# Computed interface changes in a minibinder against a bacterial acylphosphatase

The target is an acylphosphatase from Verrucomicrobiota, possibly one domain of a longer protein. The binder is an 85-residue helical minibinder.

Target sequence: MSEQKIETEVWFSGLVQGVGFRYETLKVAKGYEVTGFVENLSDGRVHLLAQGDPTETKEFVEAVGERLSDYIRDTQQQSHPCESSLGSFQIRR

Starting binder sequence: GGEESWPVADRAMYRWVRRRLEELRREAEERGDEYELDIVEDMMSFLEQARSLEEFIERLREAASVGVRIVREFLEEVLEERARQ

Backbone model:
Amino acid sequence: MSEQKIETEVWFSGLVQGVGFRYETLKVAKGYEVTGFVENLSDGRVHLLAQGDPTETKEFVEAVGERLSDYIRDTQQQSHPCESSLGSFQIRR
Amino acid sequence: GGEESWPVADRAMYRWVRRRLEELRREAEERGDEYELDIVEDMMSFLEQARSLEEFIERLREAASVGVRIVREFLEEVLEERARQ
């Protein structure tokens, strides 16, 4: 049976830049078996792309949201089957 | 963005802020402080997006309002330097 990895994208809005959001996300990622990246967008949002086992990825995204909840006003997310895994989890600059 | 997009009266402050952020970035890199580096680079991005000193200061106030010490301390430096100029 194939264990389909999932790719979840999250867009965080709020006071999310200038607060160490990407650093804290990277710290959380070290506790999960996920790959992907976190980056600032020019419109002021933070974009997270996370790949891994569906349960692991869901738990990772939830942990990020809980850790950074004081900064987040709104969250949009979507998931789809992961076609090609990245090699690590990184801050994309 | 950039200095050219700012009112002429604000450009001396733009140059001071840019130099100071470059110093802070270099210092964070030397210490290997990834947390501080992330925040300083965000402030550099705020500077490039802003079209005036007041707009830049407002972005700093927003980040400082949620308790980010590094931003609050830098905002204090900016306000002090503005008063000197």

Acylphosphatases are small enzymes that hydrolyse acyl phosphates. The site addressed here centred on the target's glycine-rich loop, Leu15 to Gly20, and the start of the helix after it, with Arg22 and Tyr23. Asn40 on a neighbouring strand, Tyr71 and the C-terminal Arg93 lay at its edges.

The starting binder met this surface mainly with its second helix. Binder Glu34 and Tyr35 packed against target Tyr23, Asp38 paired with Arg22 and Arg93, Ile39 lay on Val19, Glu41 paired with Arg93, and Phe46 covered Gln17 and Gly18. From the third helix, Glu62, Ala63 and Val66 reached Leu15, Gly18 and Tyr71, and Val68 in the following loop touched Val19.

No measured affinities underlie this account: structures and outcomes alike are computed. Each step was compared with the incumbent, the best design up to that point.

## Step 1: Tyr35Arg, Asp42Ser and Glu58Arg

Three mutations were made in the starting design. Tyr35, on the second helix, packed against target Tyr23. Asp42, two turns further along, formed a salt bridge with Arg22 and hydrogen bonds with Asn40 and the backbone of Gly18. Glu58, on the third helix, had no steady target contact.

The triple mutant is expected to be a stronger binder than the start, and it became the incumbent. Arg35 still packed on Tyr23, while Ser42 kept only the hydrogen bond to Asn40. Asp38 lost its salt bridge with Arg93 but gained packing on Gly20, and Ile39 now reached Gly18. The contacts do not show which mutation was responsible.

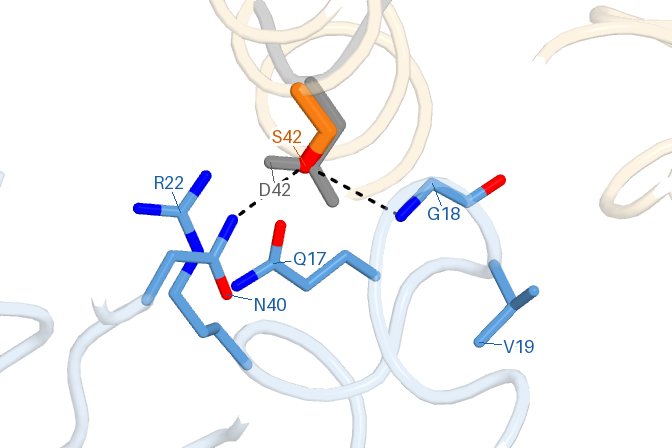
Asp42Ser in close-up, with the old side chain in gray, the new one in orange and target residues Gln17, Gly18, Val19, Arg22 and Asn40 in blue. Throughout, dashed lines are the polar contacts of just the one model drawn; only those that persist from model to model count as bonds in the text.

## Step 2: Ser42Gln, Phe46His and Val71His

In the incumbent, binder Ser42 hydrogen-bonded to Asn40 and Phe46 packed on Gln17. Val71, on the fourth helix, made only slight contact with Gly18. All three were replaced by larger or more polar side chains.

Predicted affinity fell sharply, and the incumbent stayed. The model gave no reliable placement of this variant on the target, so there are no new contacts to compare. With three mutations together, the loss could not be assigned.

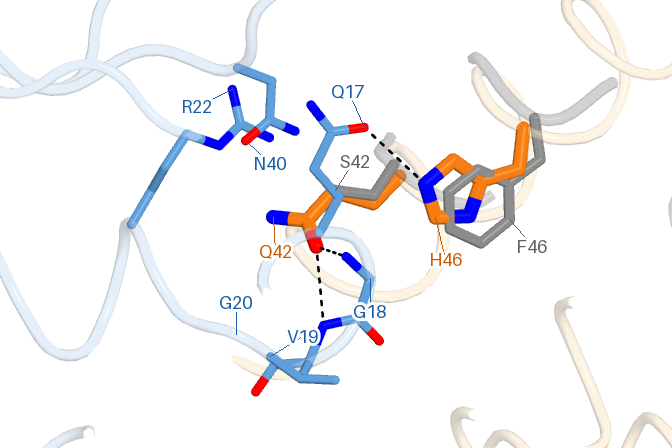
Ser42Gln and Phe46His in close-up, with target residues Gln17, Gly18, Val19, Gly20, Arg22 and Asn40.

## Step 3: Phe46His

Here histidine replaced Phe46 alone. The phenylalanine sat towards the end of the second helix, its ring against target Gln17.

This single mutation is predicted to be strongly deleterious, and the incumbent was unchanged. Again no dependable binding arrangement emerged. Histidine is an aromatic ring too, but a smaller and more polar one, which probably suits a packing position poorly. The result also shows that Phe46His alone could account for a large loss in step 2, leaving the other two mutations there unjudged.

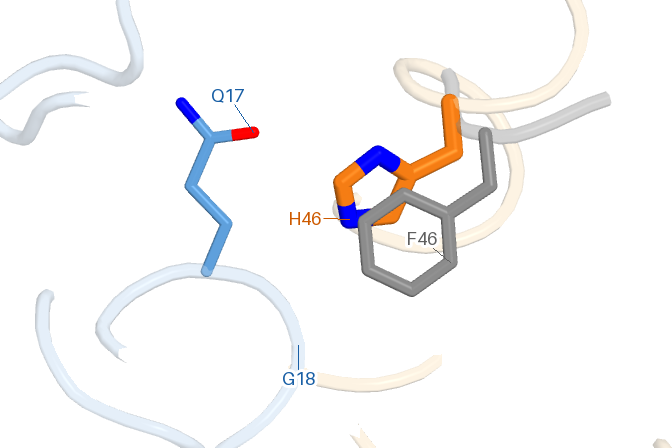
Phe46His in close-up, with target residues Gln17 and Gly18.

## Step 4: Ala63Ile

Ala63, on the third helix, faced the glycine-rich loop but made only marginal contact with Gln17 and Gly18. Isoleucine took its place, with nothing else altered.

The modelled interface improved greatly, and Ala63Ile was carried forward. Ile63 packed on Leu15 and Val19, two nonpolar target residues, and Asp38 gained a hydrogen bond to the backbone of Tyr23. The likely reason is the added nonpolar bulk, which filled space that alanine had left open.

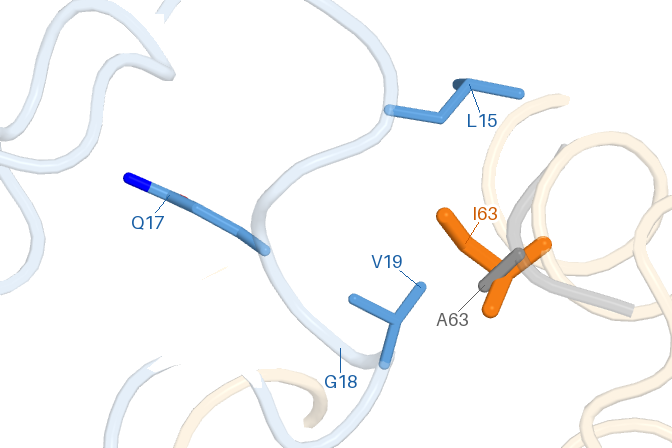
Ala63Ile in close-up, with target residues Leu15, Gln17, Gly18 and Val19.

## Step 5: Phe46Trp, Val66Arg and Val68Ile

Phe46 packed on Gln17 and Gly18, Val66 on Tyr71, and Val68 on Val19. The mutations brought a larger aromatic ring, a long positive side chain and a slightly larger nonpolar one.

The combination is computed to be highly unfavorable, so the incumbent stood. Yet the contacts looked respectable: Trp46 kept both packing partners and added a hydrogen bond to Gln17, Arg66 packed on Leu15 and hydrogen-bonded to the backbone of Asp70, and Ile68 stayed on Val19. Ile39 lost its packing on Gly20. These contacts do not explain so large a drop, nor do they single out a mutation.

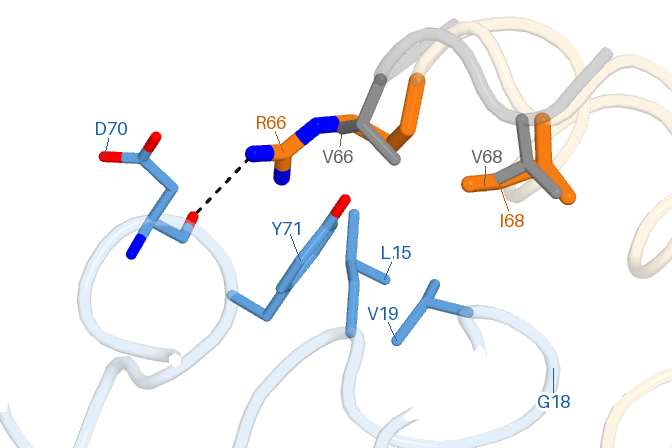
Val66Arg and Val68Ile in close-up, with target residues Leu15, Gly18, Val19, Asp70 and Tyr71.

## Step 6: Phe46Tyr

Phe46 was changed again, this time alone and to its closest relative. Tyrosine keeps the ring and adds one hydroxyl group. The phenylalanine had been packing on Gln17 and Gly18.

Despite the small change, the variant is expected to be a much weaker binder, and the incumbent remained in place. Tyr46 gained a hydrogen bond to the backbone of Gln17 but no longer packed on Gly18, and Asp38 lost its hydrogen bond to the backbone of Tyr23. The polar hydroxyl probably fitted badly where a purely nonpolar ring had rested.

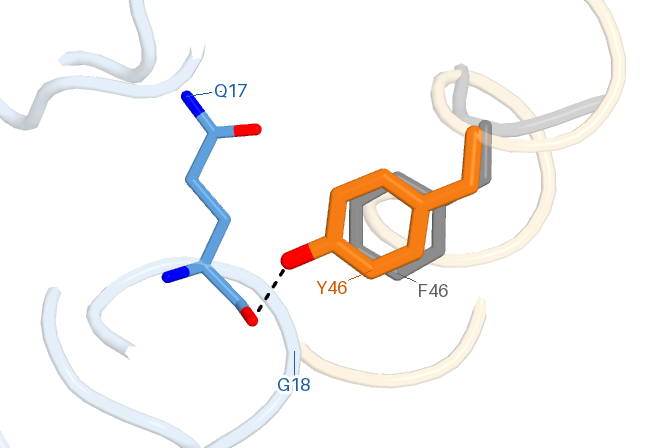
Phe46Tyr in close-up, with target residues Gln17 and Gly18.

## Step 7: Asp38Trp

Asp38 occupied the middle of the second helix. It formed a salt bridge with Arg22, hydrogen-bonded to the backbone of Arg22 and Tyr23, and packed on Gly20, Arg22 and Tyr23. Its own backbone also hydrogen-bonded to Arg22. The mutation put a large, uncharged tryptophan there.

Predicted affinity dropped steeply and the incumbent was retained. The model could not place the variant reliably. Tryptophan has no negative charge to offer Arg22, and its bulk may also have been hard to accommodate.

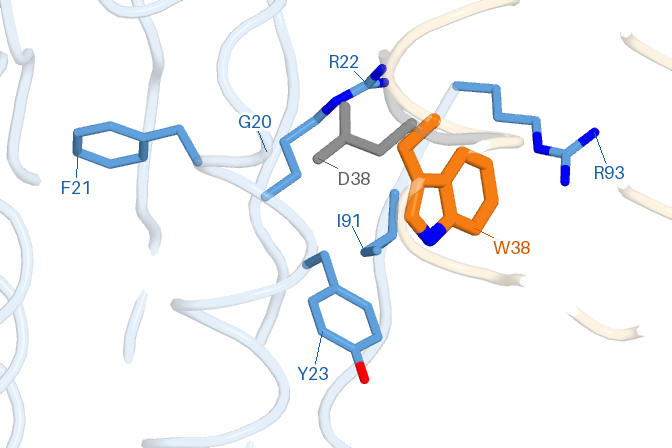
Asp38Trp in close-up, with target residues Gly20, Phe21, Arg22, Tyr23, Ile91 and Arg93.

## Step 8: Leu47Ala and Val66Ala

Both mutations trimmed nonpolar side chains. Leu47, on the second helix, had no steady target contact, while Val66, on the third, packed on Tyr71.

The pair is predicted to be beneficial, and the double mutant became the new incumbent. Ala47 still had no target contact, and Ala66 made only slight contact with Leu15. Elsewhere, Arg59 gained a hydrogen bond to Gln17, and Ile63 exchanged its packing on Val19 for packing on Gly18. Neither mutation was tested alone, so the gain belongs to the pair.

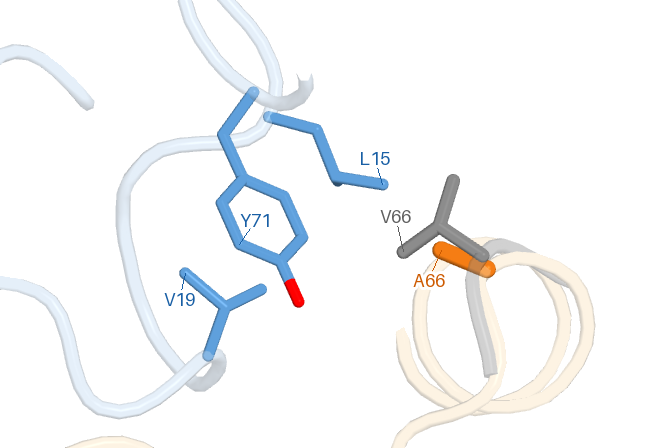
Val66Ala in close-up, with target residues Leu15, Val19 and Tyr71.

## Step 9: Arg19Ala, Glu23Arg and Val68Ile

Arg19 and Glu23 lay on the binder's first helix, without steady contact with the target. Val68 packed on Val19. The mutations removed one charge, reversed another and slightly enlarged the valine.

Together they are predicted to be essentially neutral, and the incumbent was kept. Residues 19 and 23 still had no steady target contact, and Ile68 packed on Tyr71 as well as Val19. The extra contact brought no visible overall benefit.

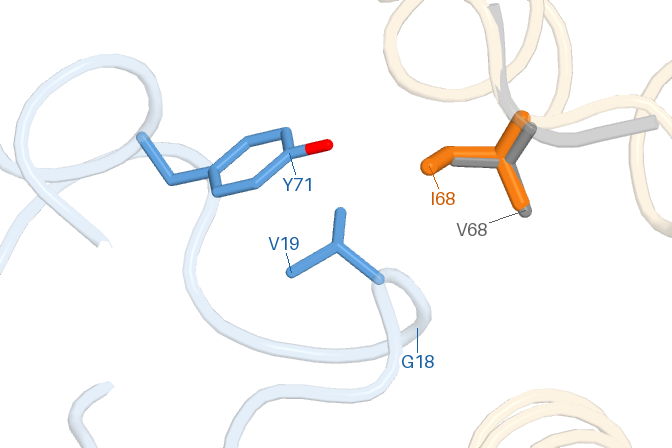
Val68Ile in close-up, with target residues Gly18, Val19 and Tyr71.

## Step 10: Ser42Asp

This mutation restored the starting design's aspartate at position 42. The serine it replaced hydrogen-bonded to Arg22 and Asn40.

The change made no clear difference to predicted affinity, so the incumbent was not replaced. Asp42 regained the salt bridge with Arg22, the hydrogen bonds to Asn40 and the backbone of Gly18, and packing on Gly18. Meanwhile Asp38 lost its packing on Gly20 and its backbone hydrogen bond to Arg22. The local gains may have been offset by those losses beside them.

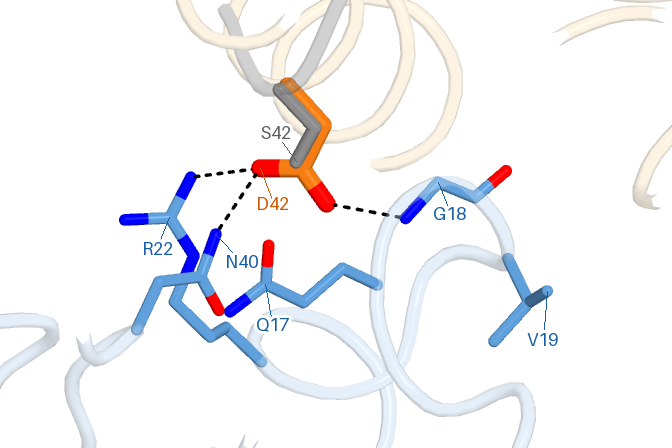
Ser42Asp in close-up, with target residues Gln17, Gly18, Val19, Arg22 and Asn40.

## Step 11: Arg59Tyr

Arg59, on the third helix, hydrogen-bonded to Gln17. Tyrosine replaced this long, positively charged side chain with an aromatic one.

The modelled interface deteriorated badly, and the mutation was dropped. Tyr59 hydrogen-bonded to the backbone of Gln17, Gln49 packed on Ser42 of the target, and Ile63 regained Val19. Phe46, however, lost its packing on both Gln17 and Gly18. That displacement is a plausible source of the loss, since changes to Phe46 itself had also been costly.

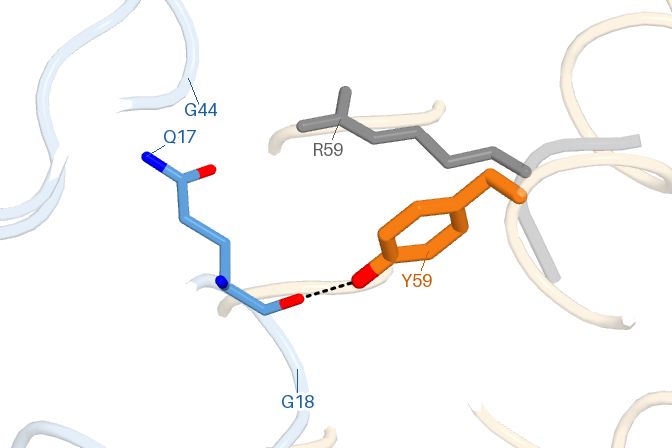
Arg59Tyr in close-up, with target residues Gln17, Gly18 and Gly44.

## Step 12: Phe46Tyr and Glu62Pro

Phe46Tyr was tried again in the newer incumbent, where the phenylalanine packed on Gln17 and Gly18. It came with Glu62Pro, on the third helix, where glutamate made only slight contact with Leu15.

The double mutant is expected to be a far weaker binder, and the incumbent held. Tyr46 hydrogen-bonded to the backbone of Gln17 and Gly18 but packed only on Gln17, while Pro62 touched Leu15 as lightly as before. Arg35 gained a salt bridge with Glu24, but Asp38 lost its packing on Gly20 and its hydrogen bonds with Arg22. The tyrosine result agrees with step 6; the proline's share is unknown.

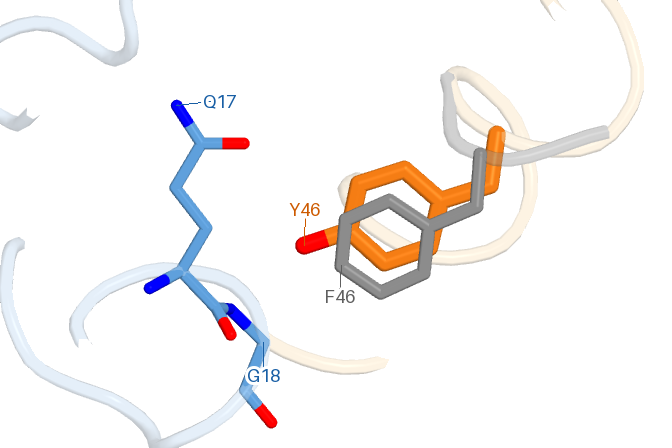
Phe46Tyr, made together with Glu62Pro, in close-up with target residues Gln17 and Gly18.

## Step 13: Asp38Ala and Glu62Ser

Asp38 had a salt bridge with Arg22, side-chain hydrogen bonds to the backbone of Phe21, Arg22 and Tyr23, and packing on Gly20, Arg22 and Tyr23. Its backbone also hydrogen-bonded to Arg22. Glu62 made slight contact with Leu15. Both acidic side chains were replaced by small, uncharged ones.

The pair is computed to be strongly unfavorable, leaving the incumbent as it was. Ala38 kept only the backbone hydrogen bond to Arg22, and Ser62 still grazed Leu15. Losing the negative charge opposite Arg22 probably mattered most, although Glu62Ser was not separated from it.

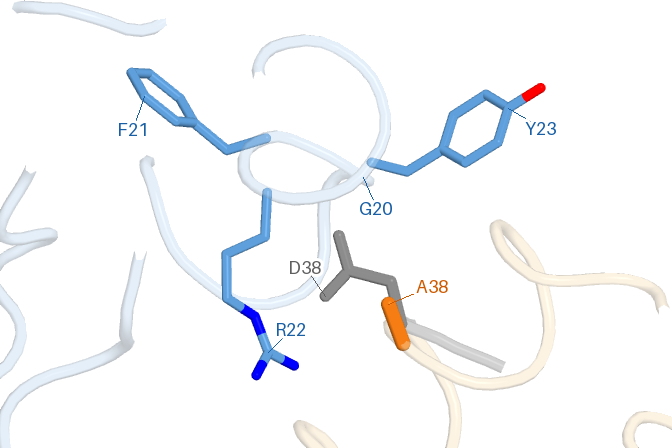
Asp38Ala in close-up, with target residues Gly20, Phe21, Arg22 and Tyr23.

## Step 14: Phe46Tyr, Glu62Asp and Val68Thr

The incumbent's Phe46 packed on Gln17 and Gly18, Glu62 made slight contact with Leu15, and Val68 packed on Val19. Tyrosine and threonine introduced hydroxyl groups, while aspartate shortened the acid at position 62.

Predicted affinity again fell by a large margin, and none of the three was kept. Tyr46 bonded to Gln17 through both its side chain and its backbone but lost Gly18. Thr68 made only light contact with Gly18 and Val19, and Asp62 changed little. Arg35 gained a hydrogen bond to the backbone of Val19, whereas Asp38 lost those to the backbone of Arg22 and Tyr23. Phe46Tyr had been costly alone; the other two remain unresolved.

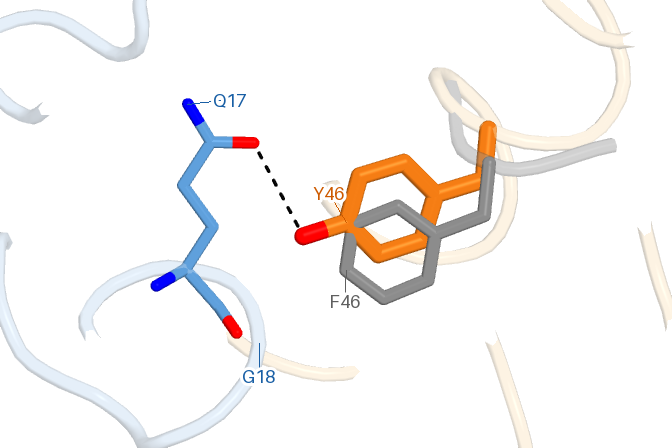
Phe46Tyr, made together with Glu62Asp and Val68Thr, in close-up with target residues Gln17 and Gly18.

## Step 15: Asp38Tyr, Ile39Leu and Ser42Thr

These mutations covered three positions on the second helix. Asp38 held its network around Arg22, Ile39 packed on Gly18, Val19 and Gly20, and Ser42 hydrogen-bonded to Arg22 and Asn40.

The triple mutant is predicted to be highly deleterious, and the incumbent stayed. No trustworthy bound arrangement was obtained. Loss of the charge at position 38 is a reasonable suspect, but the effects of Ile39Leu and Ser42Thr cannot be read from this result.

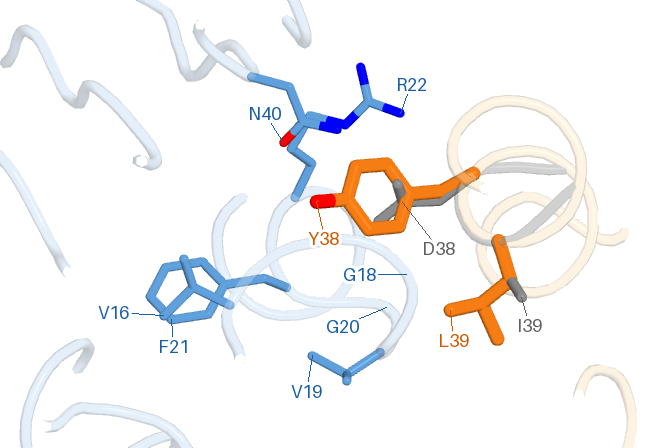
Asp38Tyr and Ile39Leu, laid onto the earlier design's pose, with target residues Val16, Gly18, Val19, Gly20, Phe21, Arg22 and Asn40.

## Step 16: Glu41Pro and Ser42Arg

Glu41 formed a salt bridge with Arg93 and packed on it. Its neighbour Ser42 hydrogen-bonded to Arg22 and Asn40. The mutations placed a proline and then a positive charge within the second helix.

The variant is expected to be a much weaker binder, and neither change was adopted. The model found no convincing placement. Proline tends to disrupt a helix, and arginine would set positive charge near Arg22; either could have contributed, and the two were not separated.

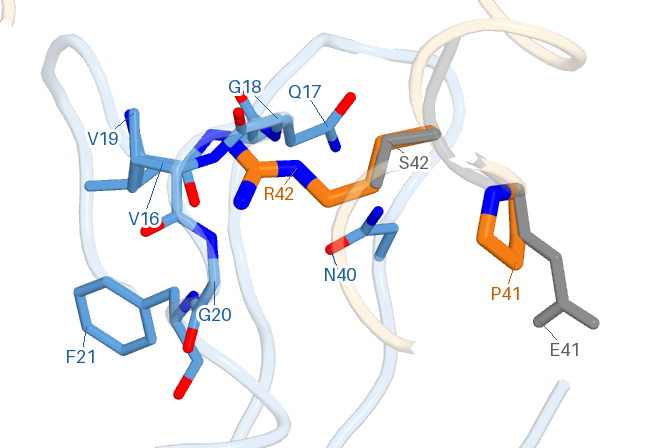
Ser42Arg and Glu41Pro, laid onto the earlier design's pose, with target residues Val16, Gln17, Gly18, Val19, Gly20, Phe21 and Asn40.

## Step 17: Ile63Ala, Glu73Arg and Arg82Glu

Ile63 packed on Leu15 and Gly18. Glu73 and Arg82, both on the fourth helix, had no steady target contact. The first mutation returned position 63 to alanine, and the others reversed charges.

The modelled interface worsened markedly, and the incumbent was retained. Ala63 made only slight contact with Gln17 and Gly18, and Phe46 lost its packing on Gly18. Gln49 gained packing on the target's Ser42, and Ala66 on Tyr71. Lost nonpolar bulk at position 63 fits the result and mirrors step 4, though the charge reversals may also have contributed.

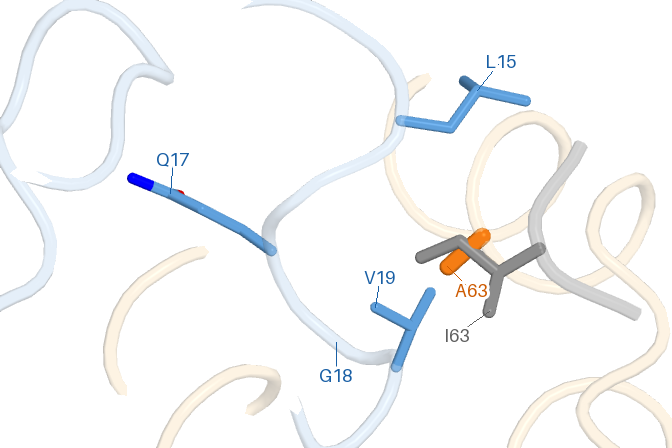
Ile63Ala in close-up, with target residues Leu15, Gln17, Gly18 and Val19.

## Step 18: Arg35Tyr and Glu62Trp

Arg35Tyr restored the starting residue at a position where arginine packed on Tyr23. Glu62Trp put a large aromatic side chain where glutamate made slight contact with Leu15.

The double mutant is predicted to be deleterious, by a plain rather than a large margin, and it was not carried forward. Tyr35 packed on Gly20 and Tyr23, and Trp62 touched Leu15 no more firmly than glutamate had. Asp38 gained a hydrogen bond to the backbone of Gly20 but lost its hydrogen bonds with Arg22 and the one to the backbone of Tyr23. This weakened network may explain the decline; which mutation caused it is unclear.

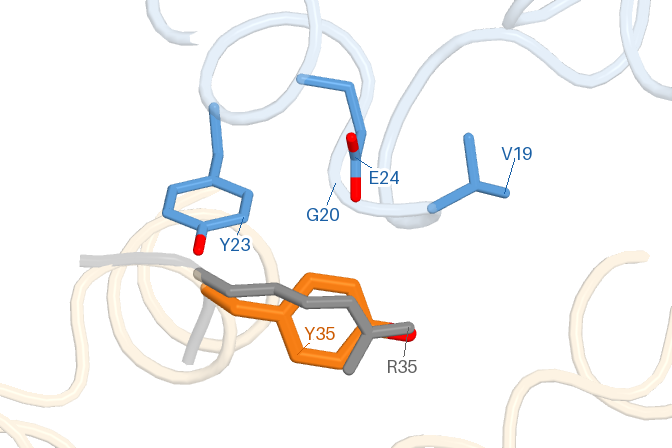
Arg35Tyr in close-up, with target residues Val19, Gly20, Tyr23 and Glu24.

## Step 19: Ala47Leu, Gln49Asn and Ile63Thr

Ala47 had no steady target contact, Gln49 made slight contact with the target's Ser42, and Ile63 packed on Leu15 and Gly18. The mutations restored leucine at 47, shortened the amide side chain at 49 and made position 63 more polar.

Predicted affinity fell plainly, and the incumbent was unchanged. Thr63 packed on Gly18 but not Leu15, and Phe46 lost Gly18. The binder's Ser42 gained a hydrogen bond to the backbone of Gly18, and Ala66 packed on Tyr71. Threonine's smaller nonpolar surface may have contributed, but the three effects were not separated.

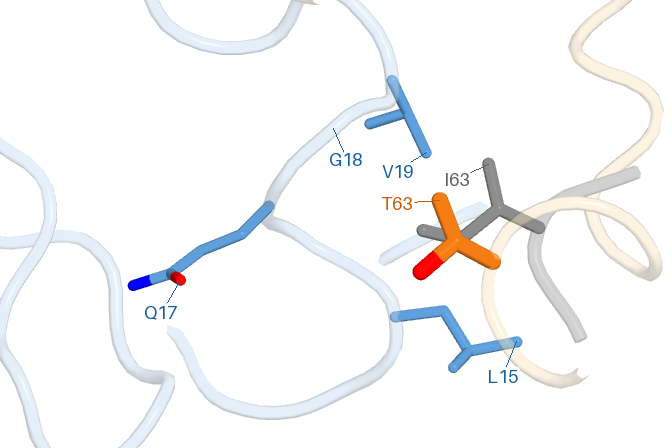
Ile63Thr in close-up, with target residues Leu15, Gln17, Gly18 and Val19.

## The best design

The best design was the one from step 8. It carried Tyr35Arg, Asp42Ser, Leu47Ala, Glu58Arg, Ala63Ile and Val66Ala, and is expected to be a much stronger binder than the start.

Final binder sequence: GGEESWPVADRAMYRWVRRRLEELRREAEERGDERELDIVESMMSFAEQARSLEEFIRRLREIASAGVRIVREFLEEVLEERARQ

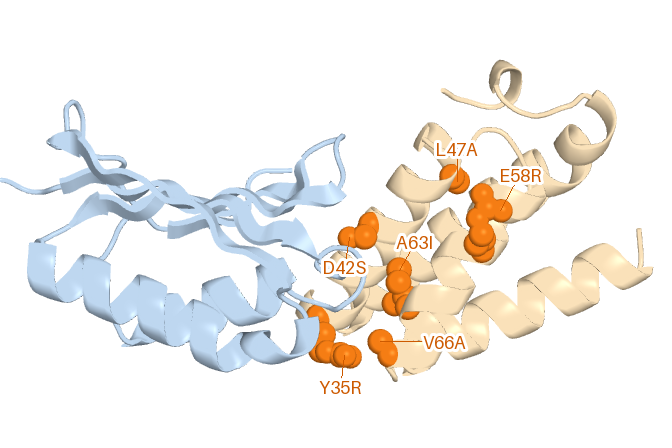
The whole final complex, with the target in pale blue, the binder in pale orange and the side chains that differ from the start as orange spheres.

## What this target wants from a binder

The predictions favor a nonpolar ridge over the glycine-rich loop, flanked by acidic side chains that meet the target's arginines.

Position 46 carried the clearest preference. Phenylalanine was favored over histidine and tyrosine, each tested alone, and the one combination containing tryptophan also fared badly. A purely nonpolar ring of phenylalanine's size is the safest choice, and an added hydrogen bond did not compensate for losing it. At position 63, isoleucine was strongly favored over alanine when tested alone; later combinations with alanine or threonine agreed, less conclusively.

Position 38 calls for aspartate, facing Arg22 and the nearby backbone. Tryptophan alone was very costly, and combinations with alanine or tyrosine also failed. Glu41, opposite Arg93, is worth keeping, though its only replacement was a proline tested beside another mutation. Arg59 is favored over tyrosine, apparently in part because the change disturbed Phe46.

Other positions are less settled. At 42, serine and aspartate were predicted to be about equal, while glutamine, threonine and arginine appeared only in failing combinations. Arginine at 35 and alanine at 47 and 66 belonged to improved designs, but their individual contributions are unknown. Valine at 68 packs on Val19, and isoleucine was tolerated in a neutral combination. Position 62 touched the target only lightly, and its mutations were never tested alone.

The predictions therefore advise against polar groups at 46, loss of the acid at 38 and loss of nonpolar bulk at 63. They also caution against counting contacts as proof of improvement: several variants gained hydrogen bonds and were still predicted to bind less well.